Scientist: The target is a DUF306 domain-containing protein: MIRQLTLYVLISILFAAAGCSSTTFGNHETMEPPDESLINTYWKLVRLDGAPIIAQENFREAHMVLHQDASRLAGATGCNTLMGSYQVENEHIAFNQVAATKRACPVPQMETERTFLAALKQATAWRVEGARLVLSSDNNEPLASFEAVHLY

The starting binder is a nanobody: EVKLVESGGGLVQPGGSLRLSCAASGFTLSVLSMGWYRQTPGKQRDLVADIEDGGPIFYGDSVKGRFTISRDNTKNTVYLQMNSLKPEDTAVYYCARAEPAGGGLEEYWGQGTQVTVSS

Co-folded model of the target and the binder:
């Protein structure tokens, strides 16, 4: 990455022929795509407590959107409709007044719902890298991860 | 009073089409989602289609490509266009709507409309 740029500016002259890459030295994964915006992005839930989310036929995909208007949280738990609000400051996030409808679903969907709601309650930090969002607890333990999805 | 009214159900032959409508009245707030669910006797209600505020649309796997949900906010109505109907689409179809209310989230359901696909 470019993060060593300041430390080794003087050495960059030695790699004039390595404009795109050095043949046997650290391969640059090419220019990173811009990070997705935390706000107004469709965040598909892909992991809870390190375990992947298994696709469920005929149930709403678990996801969230952090809307800019009124700092509104909206989405689905994999079973129920999800709403709430959020506050973001720098790398910190807090979810408030999180609520879901009360439809009963089969046990796998109810477990996903319960764990997702718990992750939102415990989250204190966020990080976006490319199309991936991770929510973490006070101890930097990952609680949930999401992928950005662009809807047609 | 808050009310959802489904219409457009009926008897149709396999391969046929129906269009369901769900008109909402008594609501004054933006909706978080509106959608269609279906139920056969002795089973839970299955997602057919749902449309969220801000535009995400979801379909149940068994209806994807055959059914289309749409929304007319000026009429406070959601529609379900059902094409290429099959006998397994026979069910009571319910409209549902989720709205903030009383500091929580309330879910409202219609009384349902019967769809029967049979020769």
């Amino acid at each position: 990455m470019i993060r060593q740029l300041t430390l080794y500016v003087l050495i960059s002259i030695l790699f004039a022929a390595a404009g795109c890459s050095s043949t046997t030295f650290g391969n640059h994964e090419t220019m990173e795509p811009p990070d997705e915006s935390l706000i107004n992005t469709y965040w598909k839930l892909v992991r809870l407590d390190g375990a992947p989310i298994i696709a469920q036929e005929n149930f709403r995909e678990a996801h969230m959107v952090l809307h800019q208007d009124a700092s509104r949280l909206a989405g689905a738990t994999g079973c129920n409709t999800l709403m709430g609000s959020y506050q973001v400051e720098n790398e910190h996030i807090a979810f408030n007044q999180v609520a879901a409808t009360k439809r009963a679903c089969p046990v796998p969907q109810m477990e996903t719902e319960r764990t997702f709601l718990a992750a939102l309650k415990q989250a204190t930090a966020w990080r976006v890298e490319g199309a991936r969002l991770v929510l973490s607890s006070d101890n930097n333990e990952p609680l949930a991860s999401f992928e950005a999805v662009h809807l047609y | 009073e808050v009310k959802l009214v489904e219409s457009g159900g009926g008897l149709v032959q396999p391969g046929g089409s129906l269009r369901l409508s769900c008109a909402a009245s008594g609501f004054t707030l933006s909706v978080l989602s509106m959608g269609w669910y279906r139920q056969t006797p002795g089973k839970q209600r299955d997602l057919v289609a749902d449309i969220e505020d801000g535009g995400p649309i979801f379909y149940g796997d068994s209806v994807k490509g055959r059914f289309t949900i749409s929304r007319d906010n000026t009429k406070n109505t959601v529609y379900l266009q059902m094409n290429s109907l099959k006998p397994e689409d026979t069910a009571v179809y319910y409209c549902a709507r989720a709205e903030p209310a009383g500091g929580g989230l309330e879910e409202y359901w219609g009384q349902g409309t019967q769809v029967t696909v049979s020769s």

Where do they meet?

Colleague: On a set of target strands and their neighboring loops. With each chain numbered sequentially, the binder's CDR2 loop pairs Asp50 and Glu52 with target Arg60, and Asp53 with target Arg72. CDR1 and CDR3 cover target Thr81 and Met83, while the framework reaches target Arg103. All structures and outcomes here are computed, with no measured affinities behind them.

Scientist: Binder Ser33 hydrogen-bonds to target Thr81, and binder Pro100 rests on target Met83. What about Ser33 to Leu with Pro100 to Val?

Colleague: The pair is expected to hurt, so the starting design remains our reference, the best so far. The variant has no reliable pose, so its contacts cannot explain why.

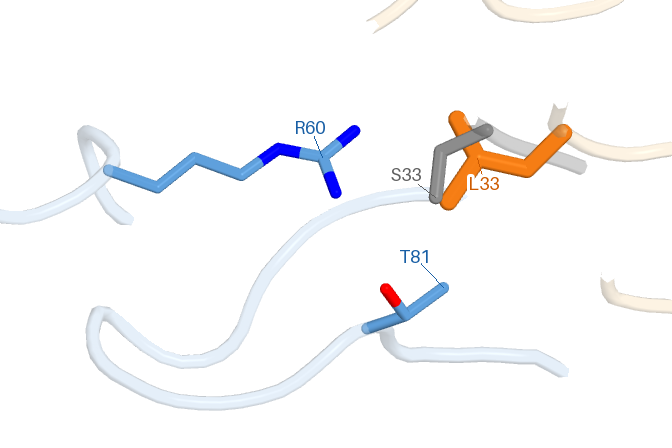
Binder Ser33 to Leu near target Arg60 and Thr81, with the old side chain gray, the new one orange and target residues blue. In every panel, a dashed line is a polar contact in that particular model; the description keeps to bonds found in a majority of the models.

Scientist: Binder Asp50 forms a salt bridge with target Arg60, and binder Gly104 grazes target Met83. How about Asp50 to Glu with Gly104 to Phe?

Colleague: Predicted affinity is about the same, and neither edit is kept. Glu50 preserves the bridge, and Phe104 lies against target Lys102. Target Arg103 gains a salt bridge to binder Glu107 but loses a backbone hydrogen bond with binder Arg45, so the changes may cancel.

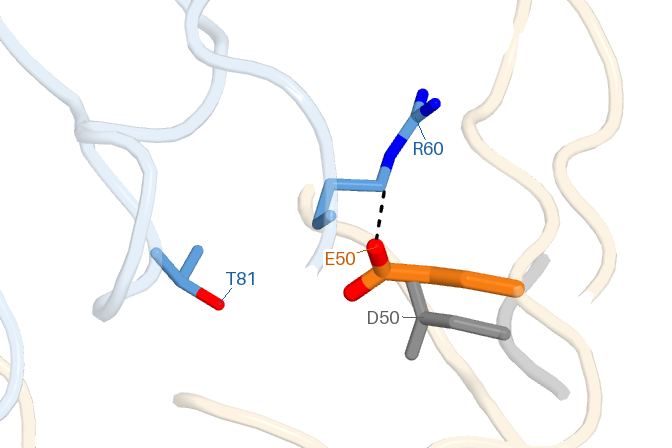
Binder Asp50 to Glu beside target Arg60 and Thr81.

Scientist: Take Leu32 to Tyr with Pro56 to Met. The binder's leucine touches target Thr81 and Met83, and its proline touches target Tyr42 and Leu151.

Colleague: The calculation disfavors this variant, and the reference stays. No trustworthy arrangement emerges. Both side chains grow, but crowding is only a guess.

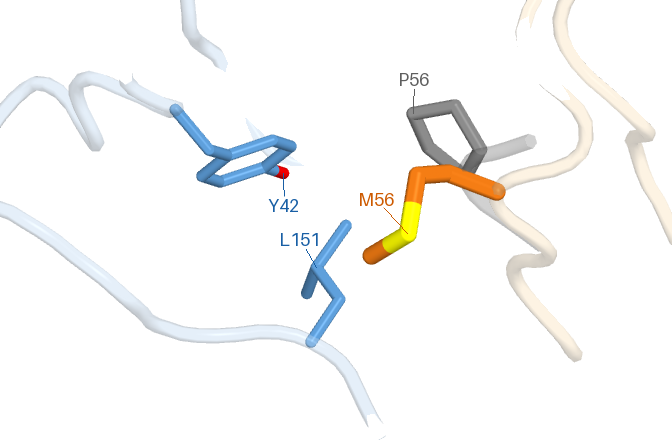
Binder Pro56 to Met, overlaid on the reference pose, near target Tyr42 and Leu151.

Scientist: What about Ser33 to Tyr with Pro56 to Ile, changing the hydrogen bond partner of target Thr81 and the ring against target Tyr42 and Leu151?

Colleague: Predicted affinity is much higher, and this becomes the reference. Tyr33 packs against Thr81, and Ile56 against Tyr42, although binder Leu32, Phe58 and Ala98 lose some contact. Larger nonpolar surfaces may cover these patches better, but neither edit can take the credit alone.

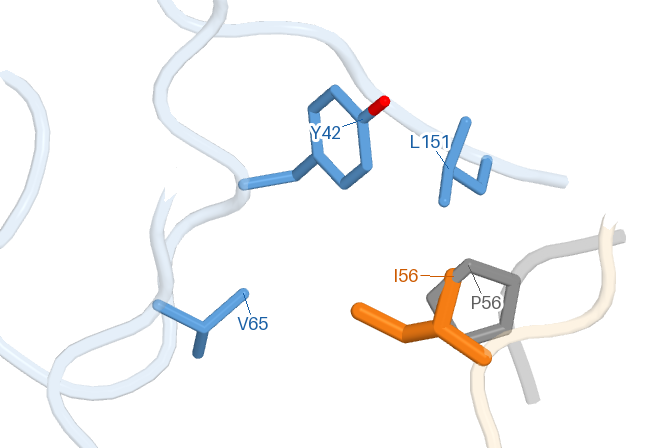
Binder Pro56 to Ile beside target Tyr42, Val65 and Leu151.

Scientist: With those residues on target Thr81 and Tyr42, what follows from Tyr33 to Ile plus Ile56 to Val?

Colleague: The prediction hardly moves, so the reference holds. Ile33 meets target Ala74 and Gly75, and Val56 still reaches Tyr42. Target Arg72 loses its bridge to binder Asp53 but gains contacts with binder Leu29 and Ser30, which may compensate.

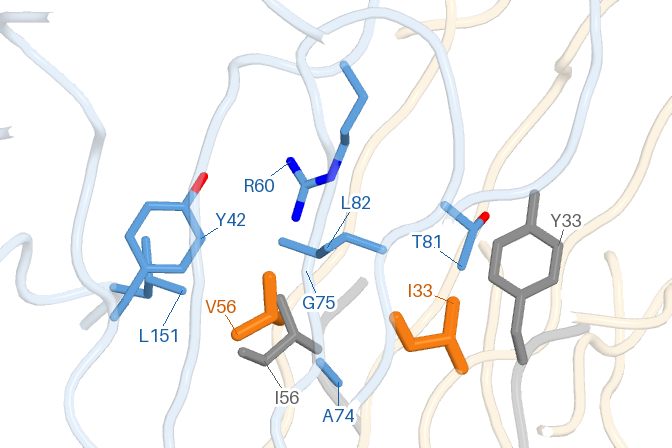
Binder Tyr33 to Ile and Ile56 to Val, with target residues including Tyr42, Ala74, Gly75 and Thr81.

Scientist: Binder Glu52 pairs with target Arg60 and hydrogen-bonds to target His63. What does Glu52 to Met do?

Colleague: It is expected to hurt and is dropped. Methionine lies against target Arg60 and Gly75, but both polar interactions disappear. New contacts elsewhere apparently cannot replace the carboxylate.

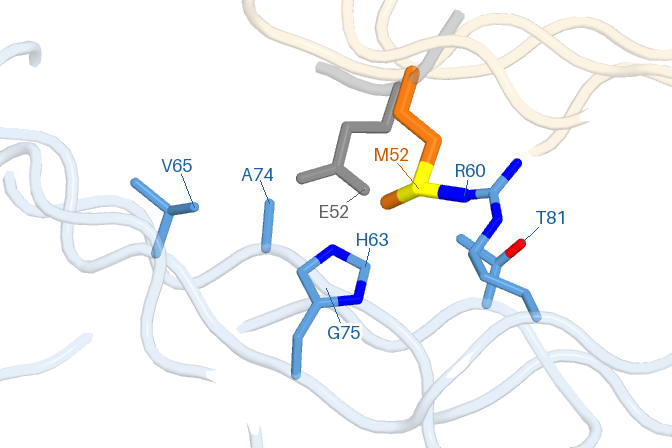
Binder Glu52 to Met, with target residues including Arg60, His63 and Gly75.

Scientist: And Gly104 to Leu with Glu107 to Arg? The binder's glycine skims target Ala99, and its glutamate rests on target Thr101.

Colleague: That is strongly disfavored by the calculation, leaving the reference in place. The pose is uncertain, though arginine could plausibly be repelled by the positive charges of target Lys102 and Arg103.

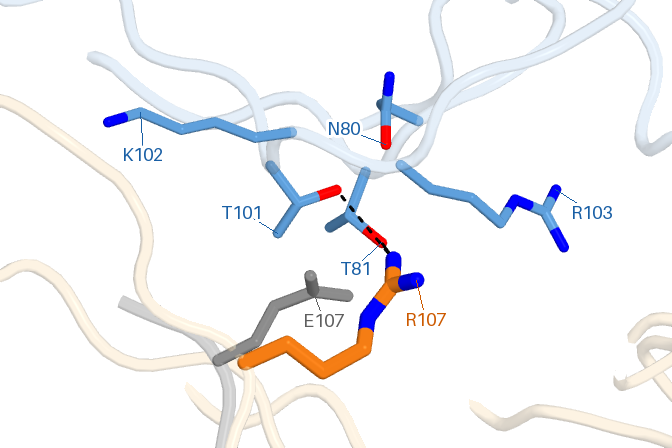
Binder Glu107 to Arg, with target residues including Thr101, Lys102 and Arg103.

Scientist: Consider Tyr33 to Asn with Glu107 to Trp, where the old residues contact target Thr81 and Thr101, respectively.

Colleague: Predicted affinity is lower, so neither carries forward. Trp107 keeps the Thr101 contact, but Asn33 scarcely reaches target Thr81 and Met83, and binder Tyr37 leaves target Arg103. Reduced packing may be the cost, from either edit or both.

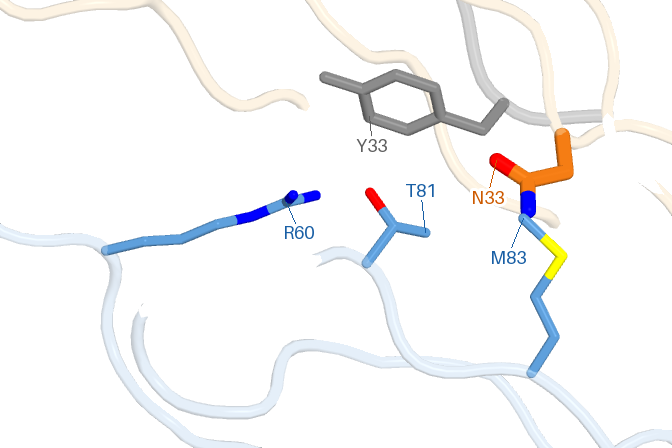
Binder Tyr33 to Asn near target Arg60, Thr81 and Met83.

Scientist: Binder Gly104 only brushes target Ala99. What about Gly104 to Asp alone?

Colleague: This edit is expected to help and joins the reference. Aspartate forms a salt bridge with target Lys102, a likely benefit beside this positively charged loop. Binder Leu32, Asp53 and Asp61 also gain contacts.

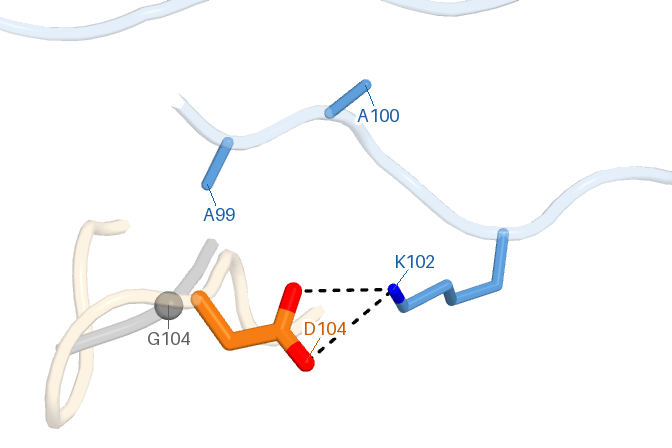
Binder Gly104 to Asp beside target Ala99, Ala100 and Lys102.

Scientist: Binder Tyr33 now covers target Thr81 and Met83. How does Tyr33 to Leu fare?

Colleague: Predicted affinity is far lower, so tyrosine stays. Leucine retains Thr81 but loses Met83, while binder Asp53 loses its backbone hydrogen bond with target His67 and its packing against target Arg72. Since isoleucine is tolerated in an earlier pair, shape and effects on neighbors probably matter more than hydrophobicity alone.

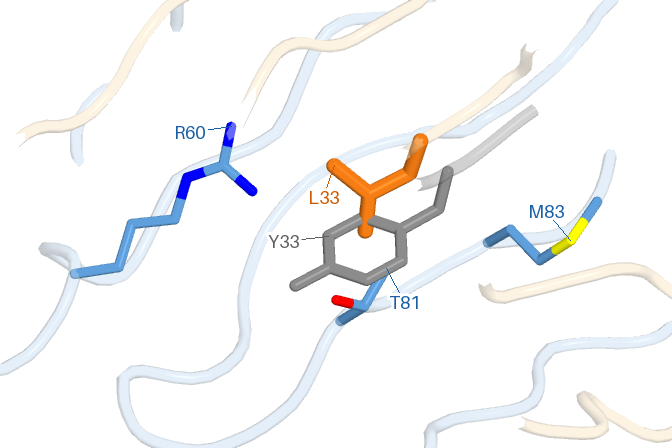
Binder Tyr33 to Leu near target Arg60, Thr81 and Met83.

Scientist: What about Asp104 to Tyr with Leu105 to Ile? The binder's aspartate bridges to target Lys102, and its leucine sits against target Met83, Ala99, Ala100 and Thr101.

Colleague: The calculation favors the pair, making it the reference. Ile105 keeps the same partners, while Tyr104 gives up the bridge and only grazes Ala99. Binder Arg45 regains its backbone hydrogen bond with target Arg103, and binder Leu32 moves from target Met83 to Arg72. The binder may settle better overall, but the local contacts do not explain the gain.

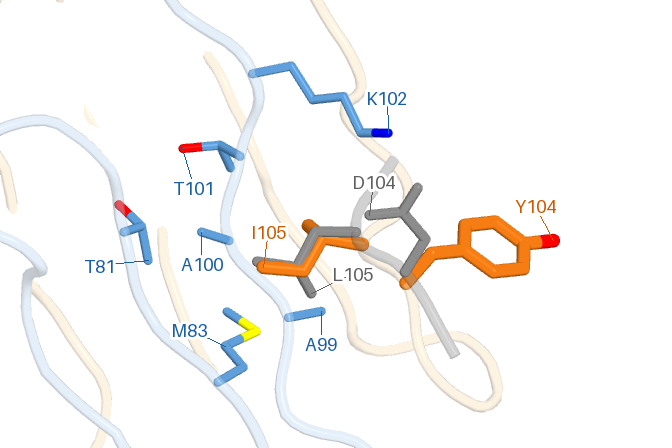
Binder Asp104 to Tyr and Leu105 to Ile near target Thr81, Met83 and Ala99 through Lys102.

Scientist: Binder Leu32 now touches target Arg72, and binder Asp50 still pairs with target Arg60. What happens with Leu32 to Ile plus Asp50 to Leu?

Colleague: They are expected to hurt badly, and the reference stands. The binder cannot be placed with confidence. Removing a charge partner from Arg60 is a plausible cause, though the edits are not separated.

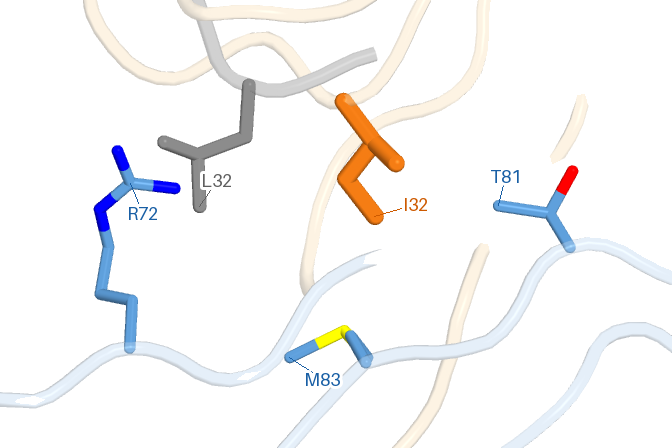
Binder Leu32 to Ile near target Arg72, Thr81 and Met83.

Scientist: Take Tyr33 to Ser with Ala98 to Val. The binder's tyrosine rests on target Thr81, and its alanine just reaches target Met83 and Thr101.

Colleague: Predicted affinity is sharply lower, and both edits are discarded. Val98 contacts Thr81 and Thr101, but Ser33 hardly meets the target. The pose shifts, and the bond between binder Arg45 and target Arg103 is lost. Valine's added bulk apparently cannot stand in for the ring, and may itself displace the binder.

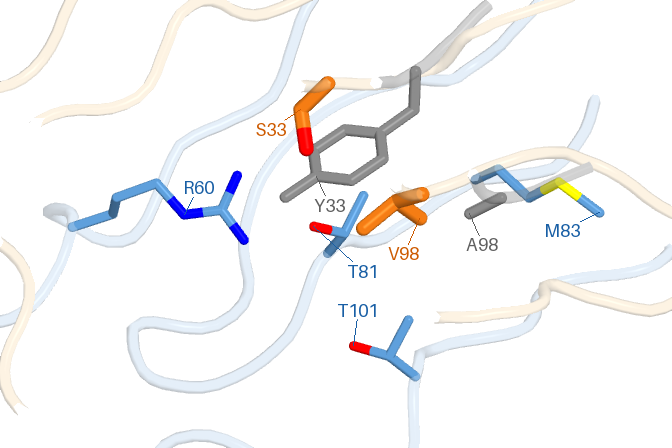
Binder Tyr33 to Ser and Ala98 to Val near target Arg60, Thr81, Met83 and Thr101.

Scientist: How about Tyr33 to Gly with Glu107 to Asn? The tyrosine covers target Thr81, while the glutamate touches target Thr101 and hydrogen-bonds to the backbone of target Lys102.

Colleague: The calculation heavily disfavors this, so the reference is unchanged. There is no dependable structure to inspect, but glycine could leave a gap, and the shorter asparagine might miss the backbone.

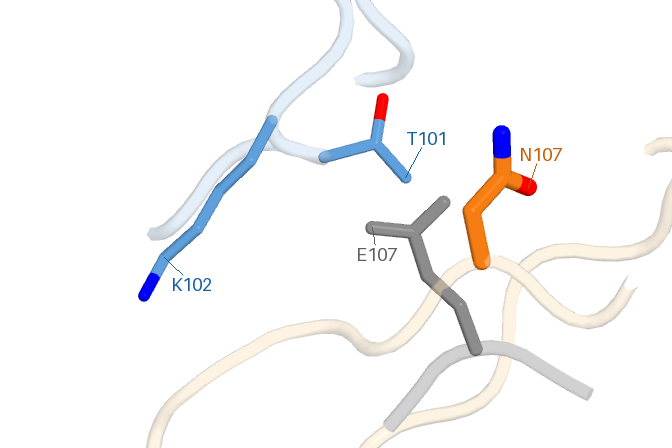
Binder Glu107 to Asn beside target Thr101 and Lys102.

Scientist: Binder Pro100 lies on target Met83, and binder Gly102 skims target Gln97. What about Pro100 to Ile with Gly102 to Ala?

Colleague: Predicted affinity is much lower, and neither is adopted. The pose is unresolved. Proline restricts the backbone and glycine permits unusual turns, so replacing them may alter the shape of CDR3.

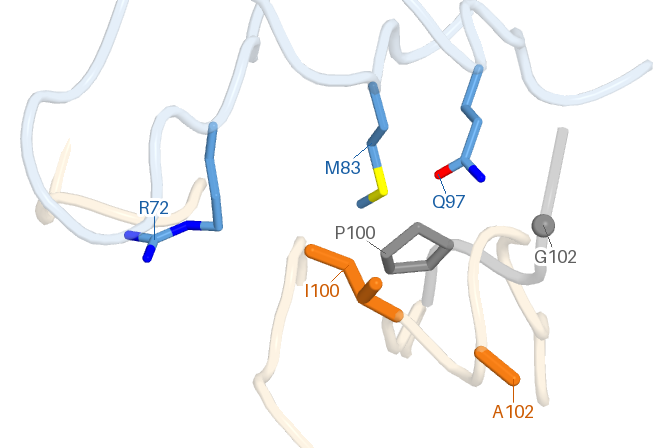
Binder Pro100 to Ile and Gly102 to Ala, overlaid on the reference pose, near target Arg72, Met83 and Gln97.

Scientist: And Asp50 to Glu by itself, at the salt bridge with target Arg60?

Colleague: It is expected to hurt greatly, so aspartate stays. No reliable pose shows why. The same edit alongside Gly104 to Phe makes little difference to the starting design, so tolerance for the longer acid seems to depend on the rest of the binder.

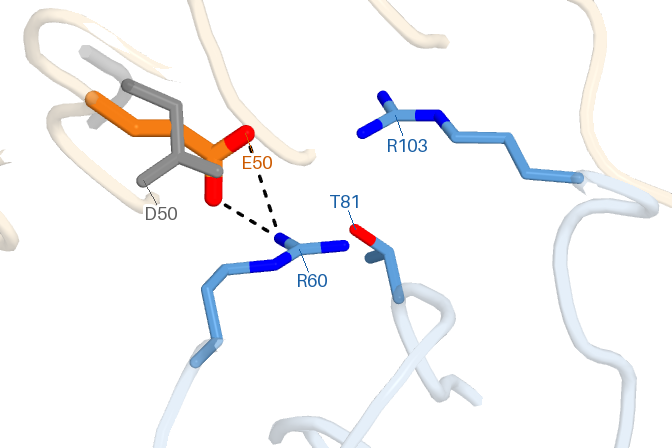
Binder Asp50 to Glu near target Arg60, Thr81 and Arg103.

Scientist: Which design comes out best overall?

Colleague: The one carrying Ser33 to Tyr, Pro56 to Ile, Gly104 to Tyr and Leu105 to Ile, with predicted affinity far above the start and a confidently modelled interface: EVKLVESGGGLVQPGGSLRLSCAASGFTLSVLYMGWYRQTPGKQRDLVADIEDGGIIFYGDSVKGRFTISRDNTKNTVYLQMNSLKPEDTAVYYCARAEPAGGYIEEYWGQGTQVTVSS

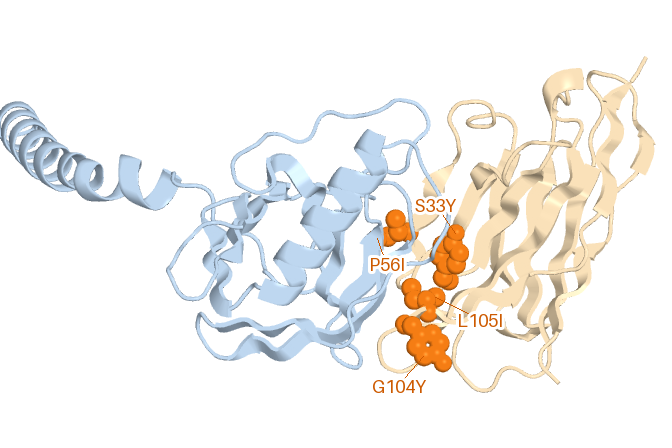
The final complex, with the target pale blue, the binder pale orange and side chains that differ from the start as orange spheres.

Scientist: So what does this target want from a binder?

Colleague: The predictions favor an acidic CDR2, with Asp50 and Glu52 facing target Arg60, Glu52 also bonding to target His63, and Asp53 facing target Arg72.

Around those charges, they favor well-fitted packing: binder Tyr33 on target Thr81, a branched nonpolar residue at binder position 56 on target Tyr42, and binder Pro100 and Ile105 on target Met83. Binder Tyr37, Arg45 and Glu107 hold the target loop from Thr101 to Arg103. Binder position 104 looks more permissive, with aspartate favored alone and tyrosine favored alongside Ile105.

In the binder, the predictions argue against Met52, against Leu33, and against assuming glutamate can replace Asp50. Small residues at 33 and replacements of Leu32, Pro100 or Glu107 are also disfavored, though that evidence comes only from paired edits.